# Reshaping a Minibinder Surface for a MarR Family Regulator

A methionine near the end of a helix is the landmark of this site: a long, flexible, greasy side chain beside a glycine that has no side chain at all. Around it, the target offers a proline, a valine and an exposed phenylalanine, with a few charged residues between them. The target is a MarR family transcriptional regulator from Halobacteriales, a member of a family of DNA-binding proteins that control gene expression.

Target sequence: MSANSKRSDWDSVESLDWMLSVDDRLLTYFGKHGPGLCPEAAGMLGLHVSFAEKRCETLCDHGFLRKCNTRYHLTDIGQQYLDTDE

Starting binder, a 94-residue minibinder: NENRKVLLSVYEDGKLVKELEITLKEAIEIAKEVISKAKGGLIILIQPPEPDYDKEYPPSVSEIRFRENGNSFNVYIFRDENGEIVIIFILLLQ

Predicted complex (target, then binder):
Amino acid sequence: MSANSKRSDWDSVESLDWMLSVDDRLLTYFGKHGPGLCPEAAGMLGLHVSFAEKRCETLCDHGFLRKCNTRYHLTDIGQQYLDTDE
Amino acid sequence: NENRKVLLSVYEDGKLVKELEITLKEAIEIAKEVISKAKGGLIILIQPPEPDYDKEYPPSVSEIRFRENGNSFNVYIFRDENGEIVIIFILLLQ
Repeated sequence: MSANSKRSDWDSVESLDWMLSVDDRLLTYFGKHGPGLCPEAAGMLGLHVSFAEKRCETLCDHGFLRKCNTRYHLTDIGQQYLDTDE
Repeated sequence: NENRKVLLSVYEDGKLVKELEITLKEAIEIAKEVISKAKGGLIILIQPPEPDYDKEYPPSVSEIRFRENGNSFNVYIFRDENGEIVIIFILLLQ
């Protein structure tokens, strides 16, 4: 059902094989709380900070987050992902 | 066990200024010193030395608020199913 509806051209161009379940939690965190520091997100979510930092950088590399100074911002792409992932 | 190794991470104004793999006892002593001299944004994390991927510690969170030298702090203590401290997260409220 949902797999068939999302096998659009979008999925064929931008694979999400690299995503971990924690990435959804990080994106949700920044969407809910606004721009913030990764160590703060890690602390609030109960994630090891070293792991959270690697995931935040990976999310930046793929355009889901943007780092401005020391804070991570949820991008429009990241928000769109959260809206479709439900 | 206060002699177990932990990772102490200290961030000042969003920048990592200290990262040490030390005993829990030592990490607590350093955290107290850092708190007493805090000047700006401060985040302290005391965690296991090795990260667990996709691990969260939802079973128990103790939240303690206190003031020191005009600063307000929240301390969050995450415990596992056996009640053992896994993460200490300290945040200076601005």

The methionine is Met44 of the target, and the glycine is Gly43. In the starting model, the binder's Tyr76 and Phe89 packed on Met44, while its Tyr11 and Leu45 packed on the target's Pro39 and Val49. Binder Gln47 hydrogen-bonded through its side chain to the backbone of target Leu47 and Val49, and binder Tyr53 covered target Phe51.

All structures and binding outcomes here come from computation, not from laboratory measurement. Each mutant carried one new substitution on the best design so far, and the substitution was kept only if the mutant was predicted to bind more tightly.

## 1. Asp54 to Leu

Asp54 lies in a binder loop, and this mutant replaced its negative charge with a greasy side chain. The substitution was predicted to be harmless, with no gain to carry forward. Asp54 had only grazed target Leu20 and Phe51, and Leu54 held no lasting contact with either. With so little contact before or after, there was probably little to win or lose.

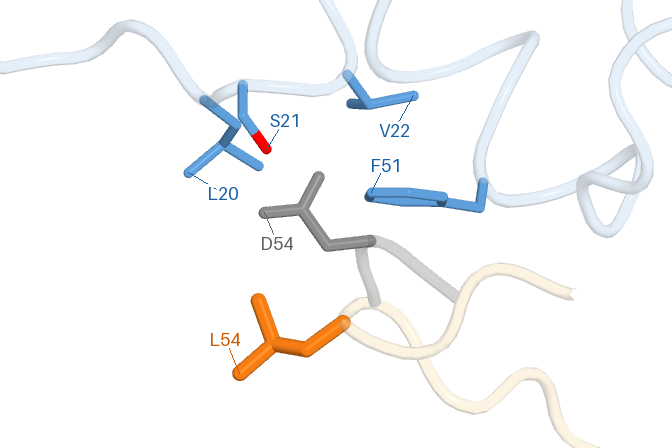
Close-up of Asp54 to Leu, with the old side chain in gray, the new one in orange and target residues, including Leu20 and Phe51, in blue. Each close-up shows one of several predicted models, with close polar atoms joined by dashes; the discussion ignores those that don't recur across predictions.

## 2. Glu19 to Met

Glu19 sits on the binder's second strand. Changing it to Met was expected neither to enhance nor to reduce affinity, so Glu19 stayed. Glu19 had made no lasting contact with the target, while Met19 lightly touched target Val49. Elsewhere, Gln47 lost its packing on Val49, and binder Glu56 lost a salt bridge with target Arg25. The contacts do not show why these losses left the prediction level.

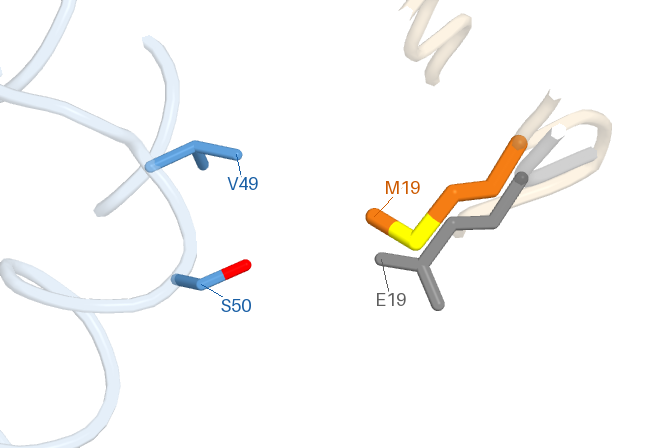
Close-up of Glu19 to Met, with target residues Val49 and Ser50 drawn.

## 3. Phe89 to His

Phe89, on the binder's sixth strand, packed on target Glu40, Gly43 and Met44. The His mutant was predicted to bind more weakly, and Phe89 was retained. His89 packed only on Gly43, and Gln47 also lost its packing on Val49. A likely reason is that the smaller, more polar ring could not replace the greasy contact with Met44.

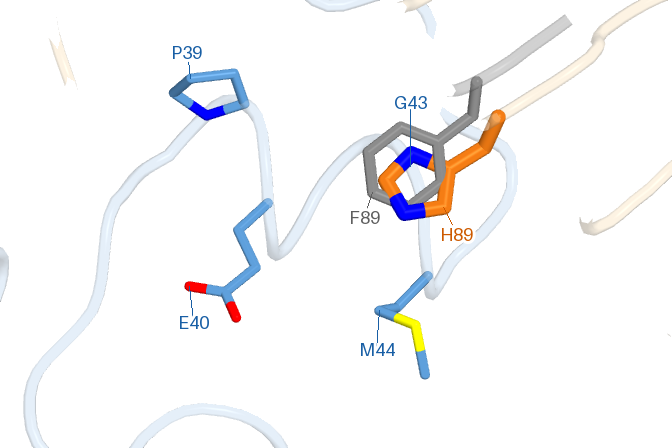
Close-up of Phe89 to His, with target residues Pro39, Glu40, Gly43 and Met44 drawn.

## 4. Phe89 to Met

The same position was next given a flexible, greasy side chain with no ring. This substitution was predicted to be strongly harmful, and the best design so far did not change. Met89 still packed on target Glu40 and Gly43 but lost Met44, even though binder Phe78 gained packing on Gly43. Greasiness alone apparently did not make up for the missing ring.

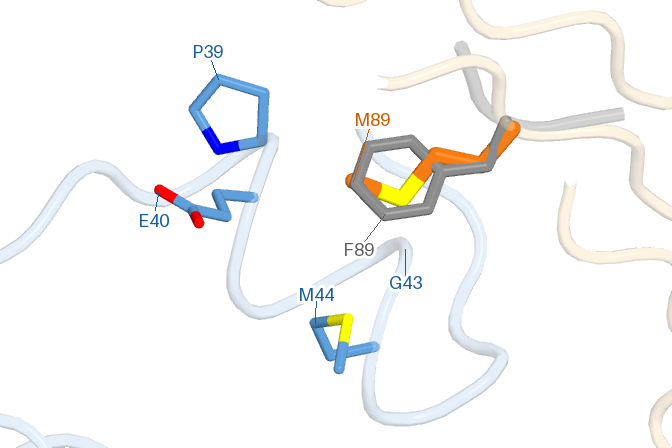
Close-up of Phe89 to Met, with target residues Pro39, Glu40, Gly43 and Met44 drawn.

## 5. Asp52 to Glu

Asp52 is a loop residue, and Glu keeps its negative charge on a longer side chain. The change was expected neither to help nor to hurt, and it was not kept. Asp52 had made slight contact with target Phe51, which Glu52 did not maintain. That contact was probably too small to matter.

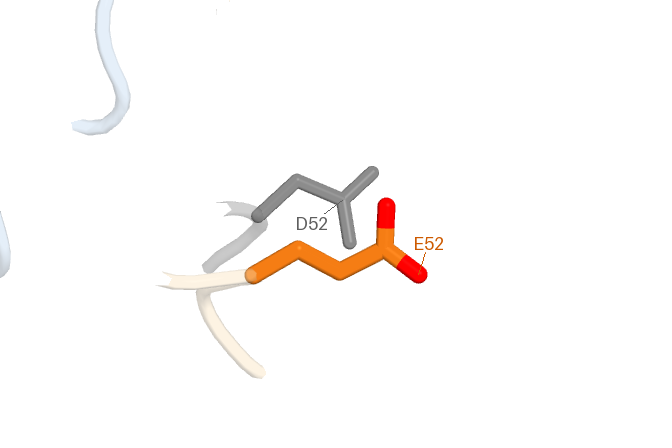
Close-up of Asp52 to Glu, where no target residue is close enough to be drawn.

## 6. Phe78 to Tyr

Phe78 sits on the binder's fifth strand, where it packed on target Gly46. Tyr keeps the aromatic ring and adds a hydroxyl group. The substitution was predicted to boost binding, so it became part of the best design so far. Tyr78 still packed on Gly46, and it also packed on Gly43 and hydrogen-bonded through its side chain to the backbone of Gly43 and Met44. The added polar group probably helped by making those hydrogen bonds possible without giving up the ring.

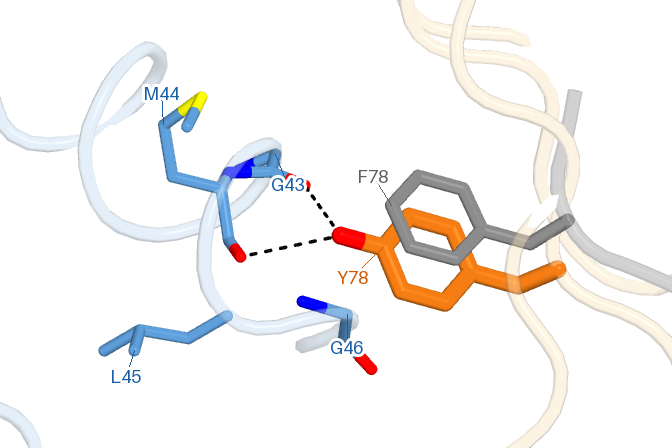
Close-up of Phe78 to Tyr, with target residues Gly43, Met44, Leu45 and Gly46 drawn.

## 7. Ile87 to Thr

Ile87, on the sixth strand, also packed on target Gly46. Thr is smaller and more polar. This mutant was expected to have enhanced affinity, and Thr87 was carried forward alongside Tyr78. Yet Thr87 made no lasting contact with the target, and Gln47 lost its packing on Val49. The listed contacts do not explain the predicted gain; they show only that Ile87's packing was not essential to it.

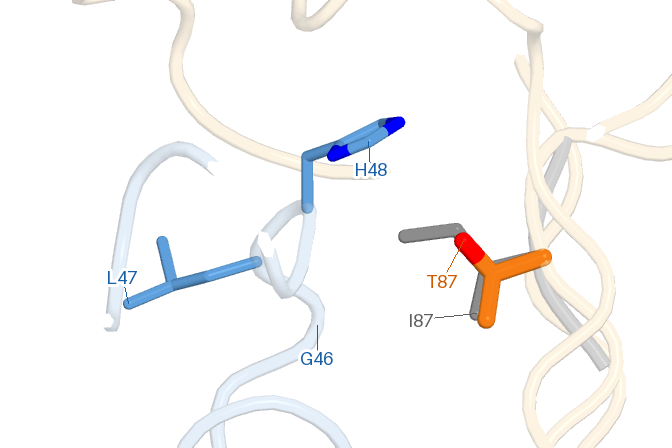
Close-up of Ile87 to Thr, with target residues Gly46, Leu47 and His48 drawn.

## 8. Lys15 to Phe

Lys15 lies on the second strand, close to target Thr70. Replacing this positive charge with a large aromatic ring left predicted binding about level, and Lys15 remained. Lys15 had only skimmed Thr70, whereas Phe15 packed against it. The extra contact evidently did not carry through to the prediction, perhaps because one small residue offers a ring little to cover.

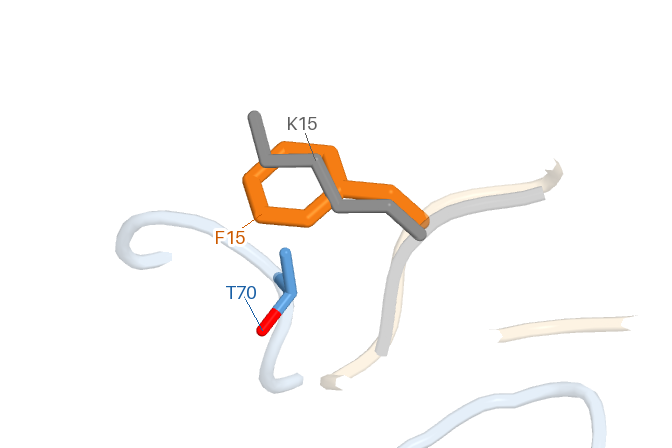
Close-up of Lys15 to Phe, with target residue Thr70 drawn.

## 9. Tyr11 to Phe

Tyr11, on the first strand, packed on target Pro39 and Val49. Phe removes only its hydroxyl group. The substitution was predicted to be harmless but no improvement, so Tyr11 stayed. Phe11 packed on the same two residues. The ring probably does the work here, since neither version formed a hydrogen bond with the target.

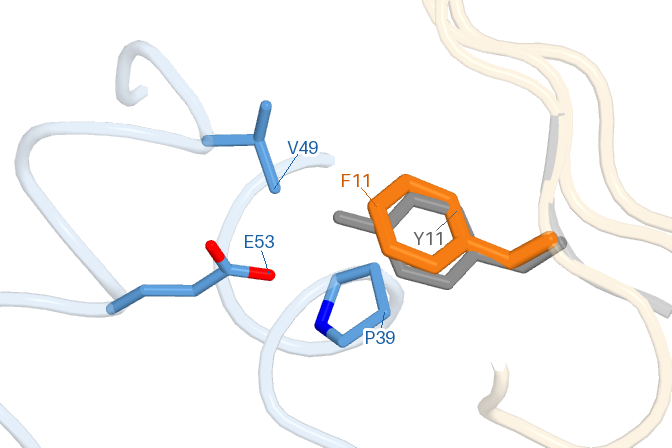
Close-up of Tyr11 to Phe, with target residues Pro39, Val49 and Glu53 drawn.

## 10. Asp54 to Arg

This mutant returned to loop position 54 and swapped a negative charge for a positive one on a longer side chain. Its predicted affinity was essentially unchanged, and Asp54 was kept. Neither Asp54 nor Arg54 held a lasting target contact in this background. Like Leu before it, Arg seems to have found nothing firm to engage.

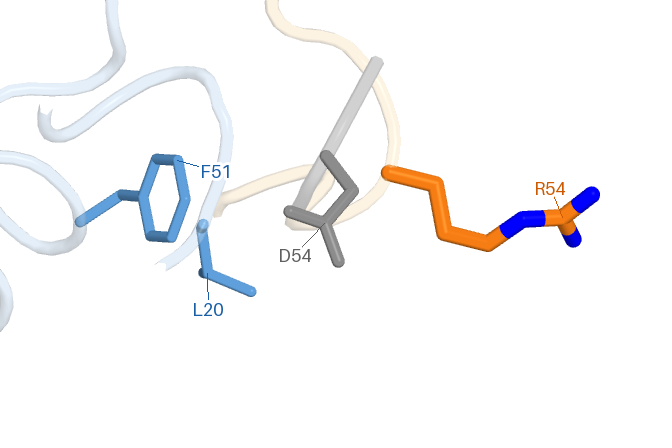
Close-up of Asp54 to Arg, with target residues Leu20 and Phe51 drawn.

## 11. Leu91 to Arg

Leu91, near the binder's C-terminal end on the sixth strand, packed on target Glu40. Arg brings a positive charge toward that negative residue. Even so, the change was predicted to be neither helpful nor harmful, and it was not adopted. Arg91 formed a salt bridge with Glu40 and packed on Met44. The new charge pairing may simply have offset the loss of Leu91's greasy packing.

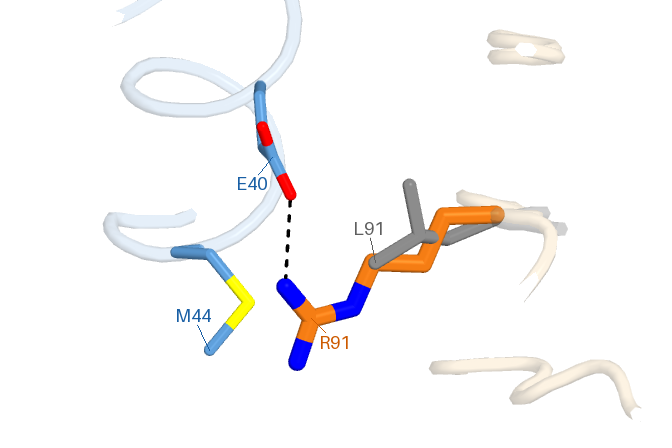
Close-up of Leu91 to Arg, with target residues Glu40 and Met44 drawn.

## 12. Lys25 to Glu

Lys25 sits on the binder's first helix, and Glu reverses its charge. The reversal was expected to make no real difference to affinity, so Lys25 remained. Neither side chain made a lasting contact with the target, which probably accounts for the flat result.

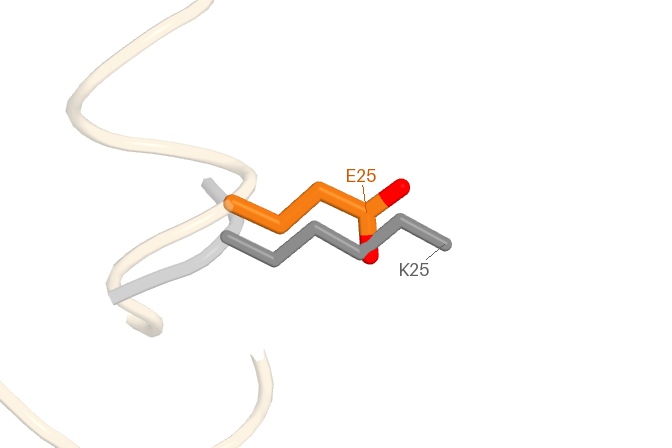
Close-up of Lys25 to Glu, where no target residue is close enough to be drawn.

## 13. Glu50 to Tyr

Glu50, in a loop, brushed against target His48. Tyr trades its charge for an aromatic ring. The mutant was predicted to bind about as well as the best design so far, which stayed as it was. Tyr50 made the same faint contact with His48, so the larger side chain seems to have gained no real hold.

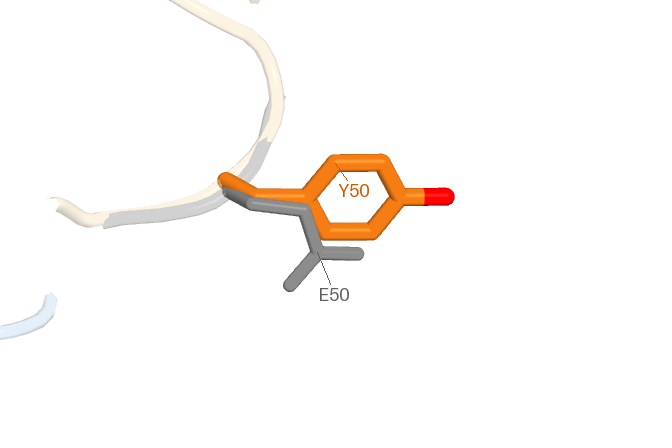
Close-up of Glu50 to Tyr, where no target residue is close enough to be drawn.

## 14. Tyr53 to His

In the best design so far, loop residue Tyr53 packed on target Phe51 and hydrogen-bonded to target Lys54. Replacing it with His was predicted to be harmless, though it brought no gain and was dropped. His53 still packed on Phe51 but lost the hydrogen bond to Lys54. The preserved packing may be why the prediction held.

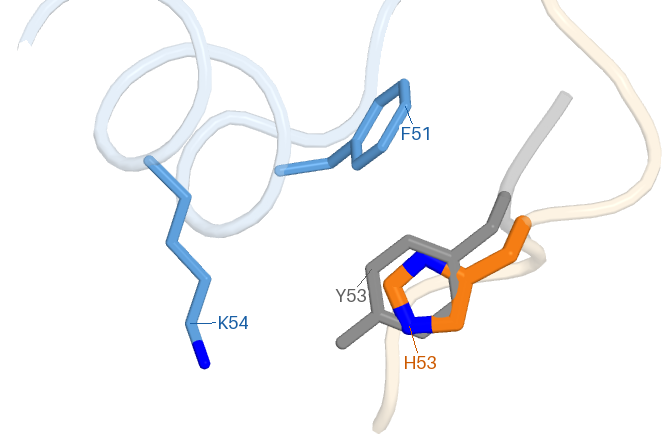
Close-up of Tyr53 to His, with target residues Phe51 and Lys54 drawn.

## 15. Gly83 to Asn

Gly83 lies in a loop, and Asn gives it a polar side chain. The substitution was expected to leave affinity where it was, and Gly83 was retained. Neither residue made a lasting contact with the target, so a direct effect on the interface was unlikely.

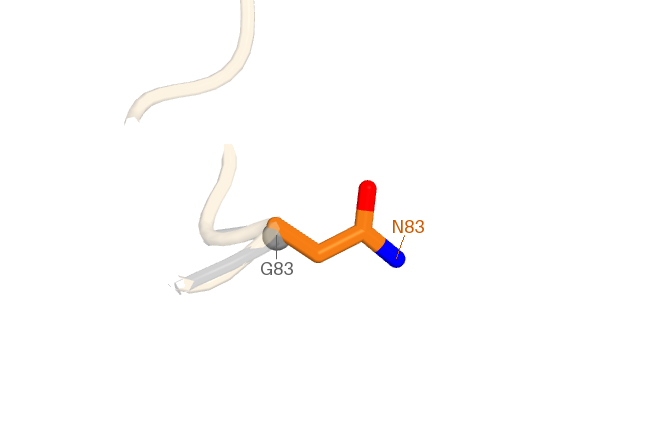
Close-up of Gly83 to Asn, where no target residue is close enough to be drawn.

## 16. Tyr53 to Leu

Position 53 was tried again, this time with a greasy side chain lacking a ring. Predicted binding again stayed level, and Tyr53 was kept. Leu53 packed on target Phe51 but, like His53, lost the hydrogen bond to Lys54. Packing on Phe51, common to all three side chains, is probably what counts more here.

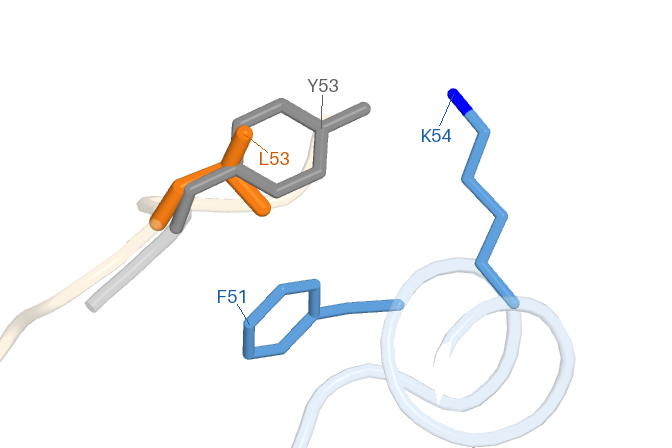
Close-up of Tyr53 to Leu, with target residues Phe51 and Lys54 drawn.

## 17. Phe89 to Gln

Gln at position 89 offered polarity in place of the aromatic ring. This mutant was predicted to bind much more weakly, and Phe89 stayed. Gln89 did hydrogen-bond through its side chain to the backbone of target Glu40 and Met44, and it packed on Gly43. However, it lost Phe89's packing on Glu40 and Met44, and Leu91 also lost its packing on Glu40. As with His and Met, the missing packing on Met44 is the likeliest reason.

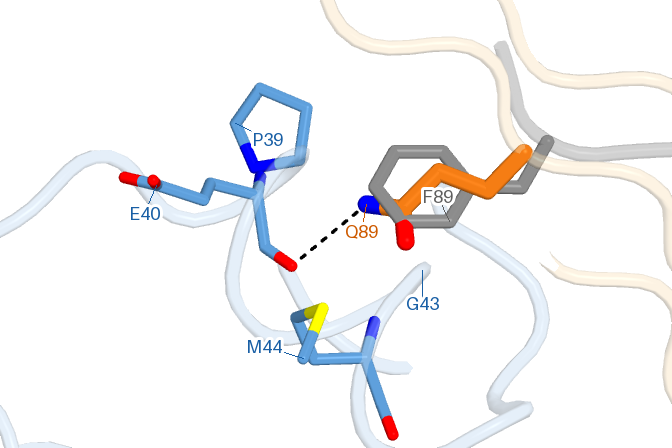
Close-up of Phe89 to Gln, with target residues Pro39, Glu40, Gly43 and Met44 drawn.

## 18. Leu45 to Ala

Leu45, on the third strand, packed on target Pro39 and Val49. Ala keeps the greasy character but is much smaller. The substitution was predicted to diminish binding, and Leu45 was retained. Ala45 lost Pro39 and only lightly touched Val49. Nearby, Phe89 shifted its packing from Glu40 and Met44 to Ala42 and Val49, while Tyr78 exchanged its hydrogen bond to the backbone of Met44 for one to Gly46. The smaller side chain probably left too little to fill the space.

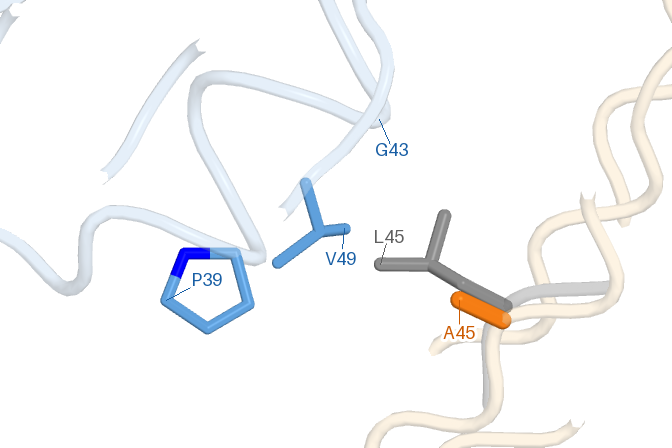
Close-up of Leu45 to Ala, with target residues Pro39, Gly43 and Val49 drawn.

## The final design

The overall best was the mutant carrying both Phe78 to Tyr and Ile87 to Thr. It was predicted to bind far more tightly than the starting design, and its modelled interface was confident.

Final binder: NENRKVLLSVYEDGKLVKELEITLKEAIEIAKEVISKAKGGLIILIQPPEPDYDKEYPPSVSEIRFRENGNSFNVYIYRDENGEIVTIFILLLQ

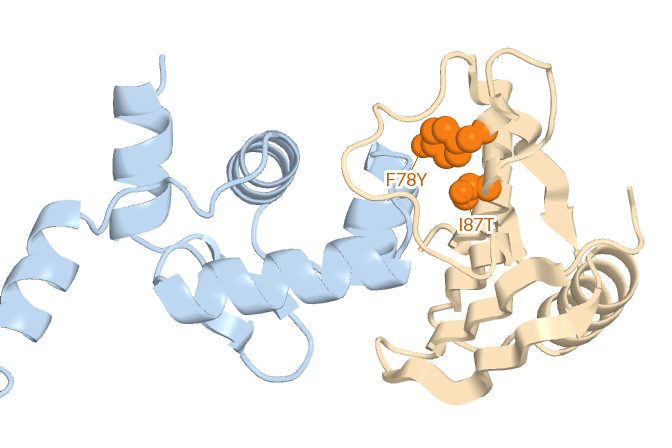
The whole final complex, with the target in pale blue, the binder in pale orange and the side chains that differ from the start, Tyr78 and Thr87, as orange spheres.

## What this target wants from a binder

The predictions favor a greasy, well-filled center with selected polar contacts to the backbone. Position 89 is the most demanding of those tested: it calls for Phe, which covers target Glu40, Gly43 and Met44. His, Met and Gln all lost the packing on Met44 and were all predicted to be harmful, even though Gln gained hydrogen bonds.

Position 45 needs a side chain large enough to reach target Pro39 and Val49; Leu does this, and Ala is best avoided. Position 11 needs an aromatic ring against the same pair, with Tyr and Phe predicted to serve equally well. At position 78, Tyr is favored over Phe, probably because it adds hydrogen bonds to the target's backbone while keeping its packing.

Position 53 is more tolerant: Tyr, His and Leu all cover target Phe51, and the hydrogen bond to Lys54 appears dispensable. Position 91 accepts either greasy packing or a positive charge near Glu40. At position 87, Thr is favored over Ile, but the contacts do not say why, so this is a weak basis for a general rule.

Around the edge, substitutions at positions 15, 19, 25, 50, 52, 54 and 83 made no clear difference to predicted binding, even where a new contact appeared. The predictions therefore favor protecting the packed center first, then seeking polar groups that add hydrogen bonds without sacrificing that packing.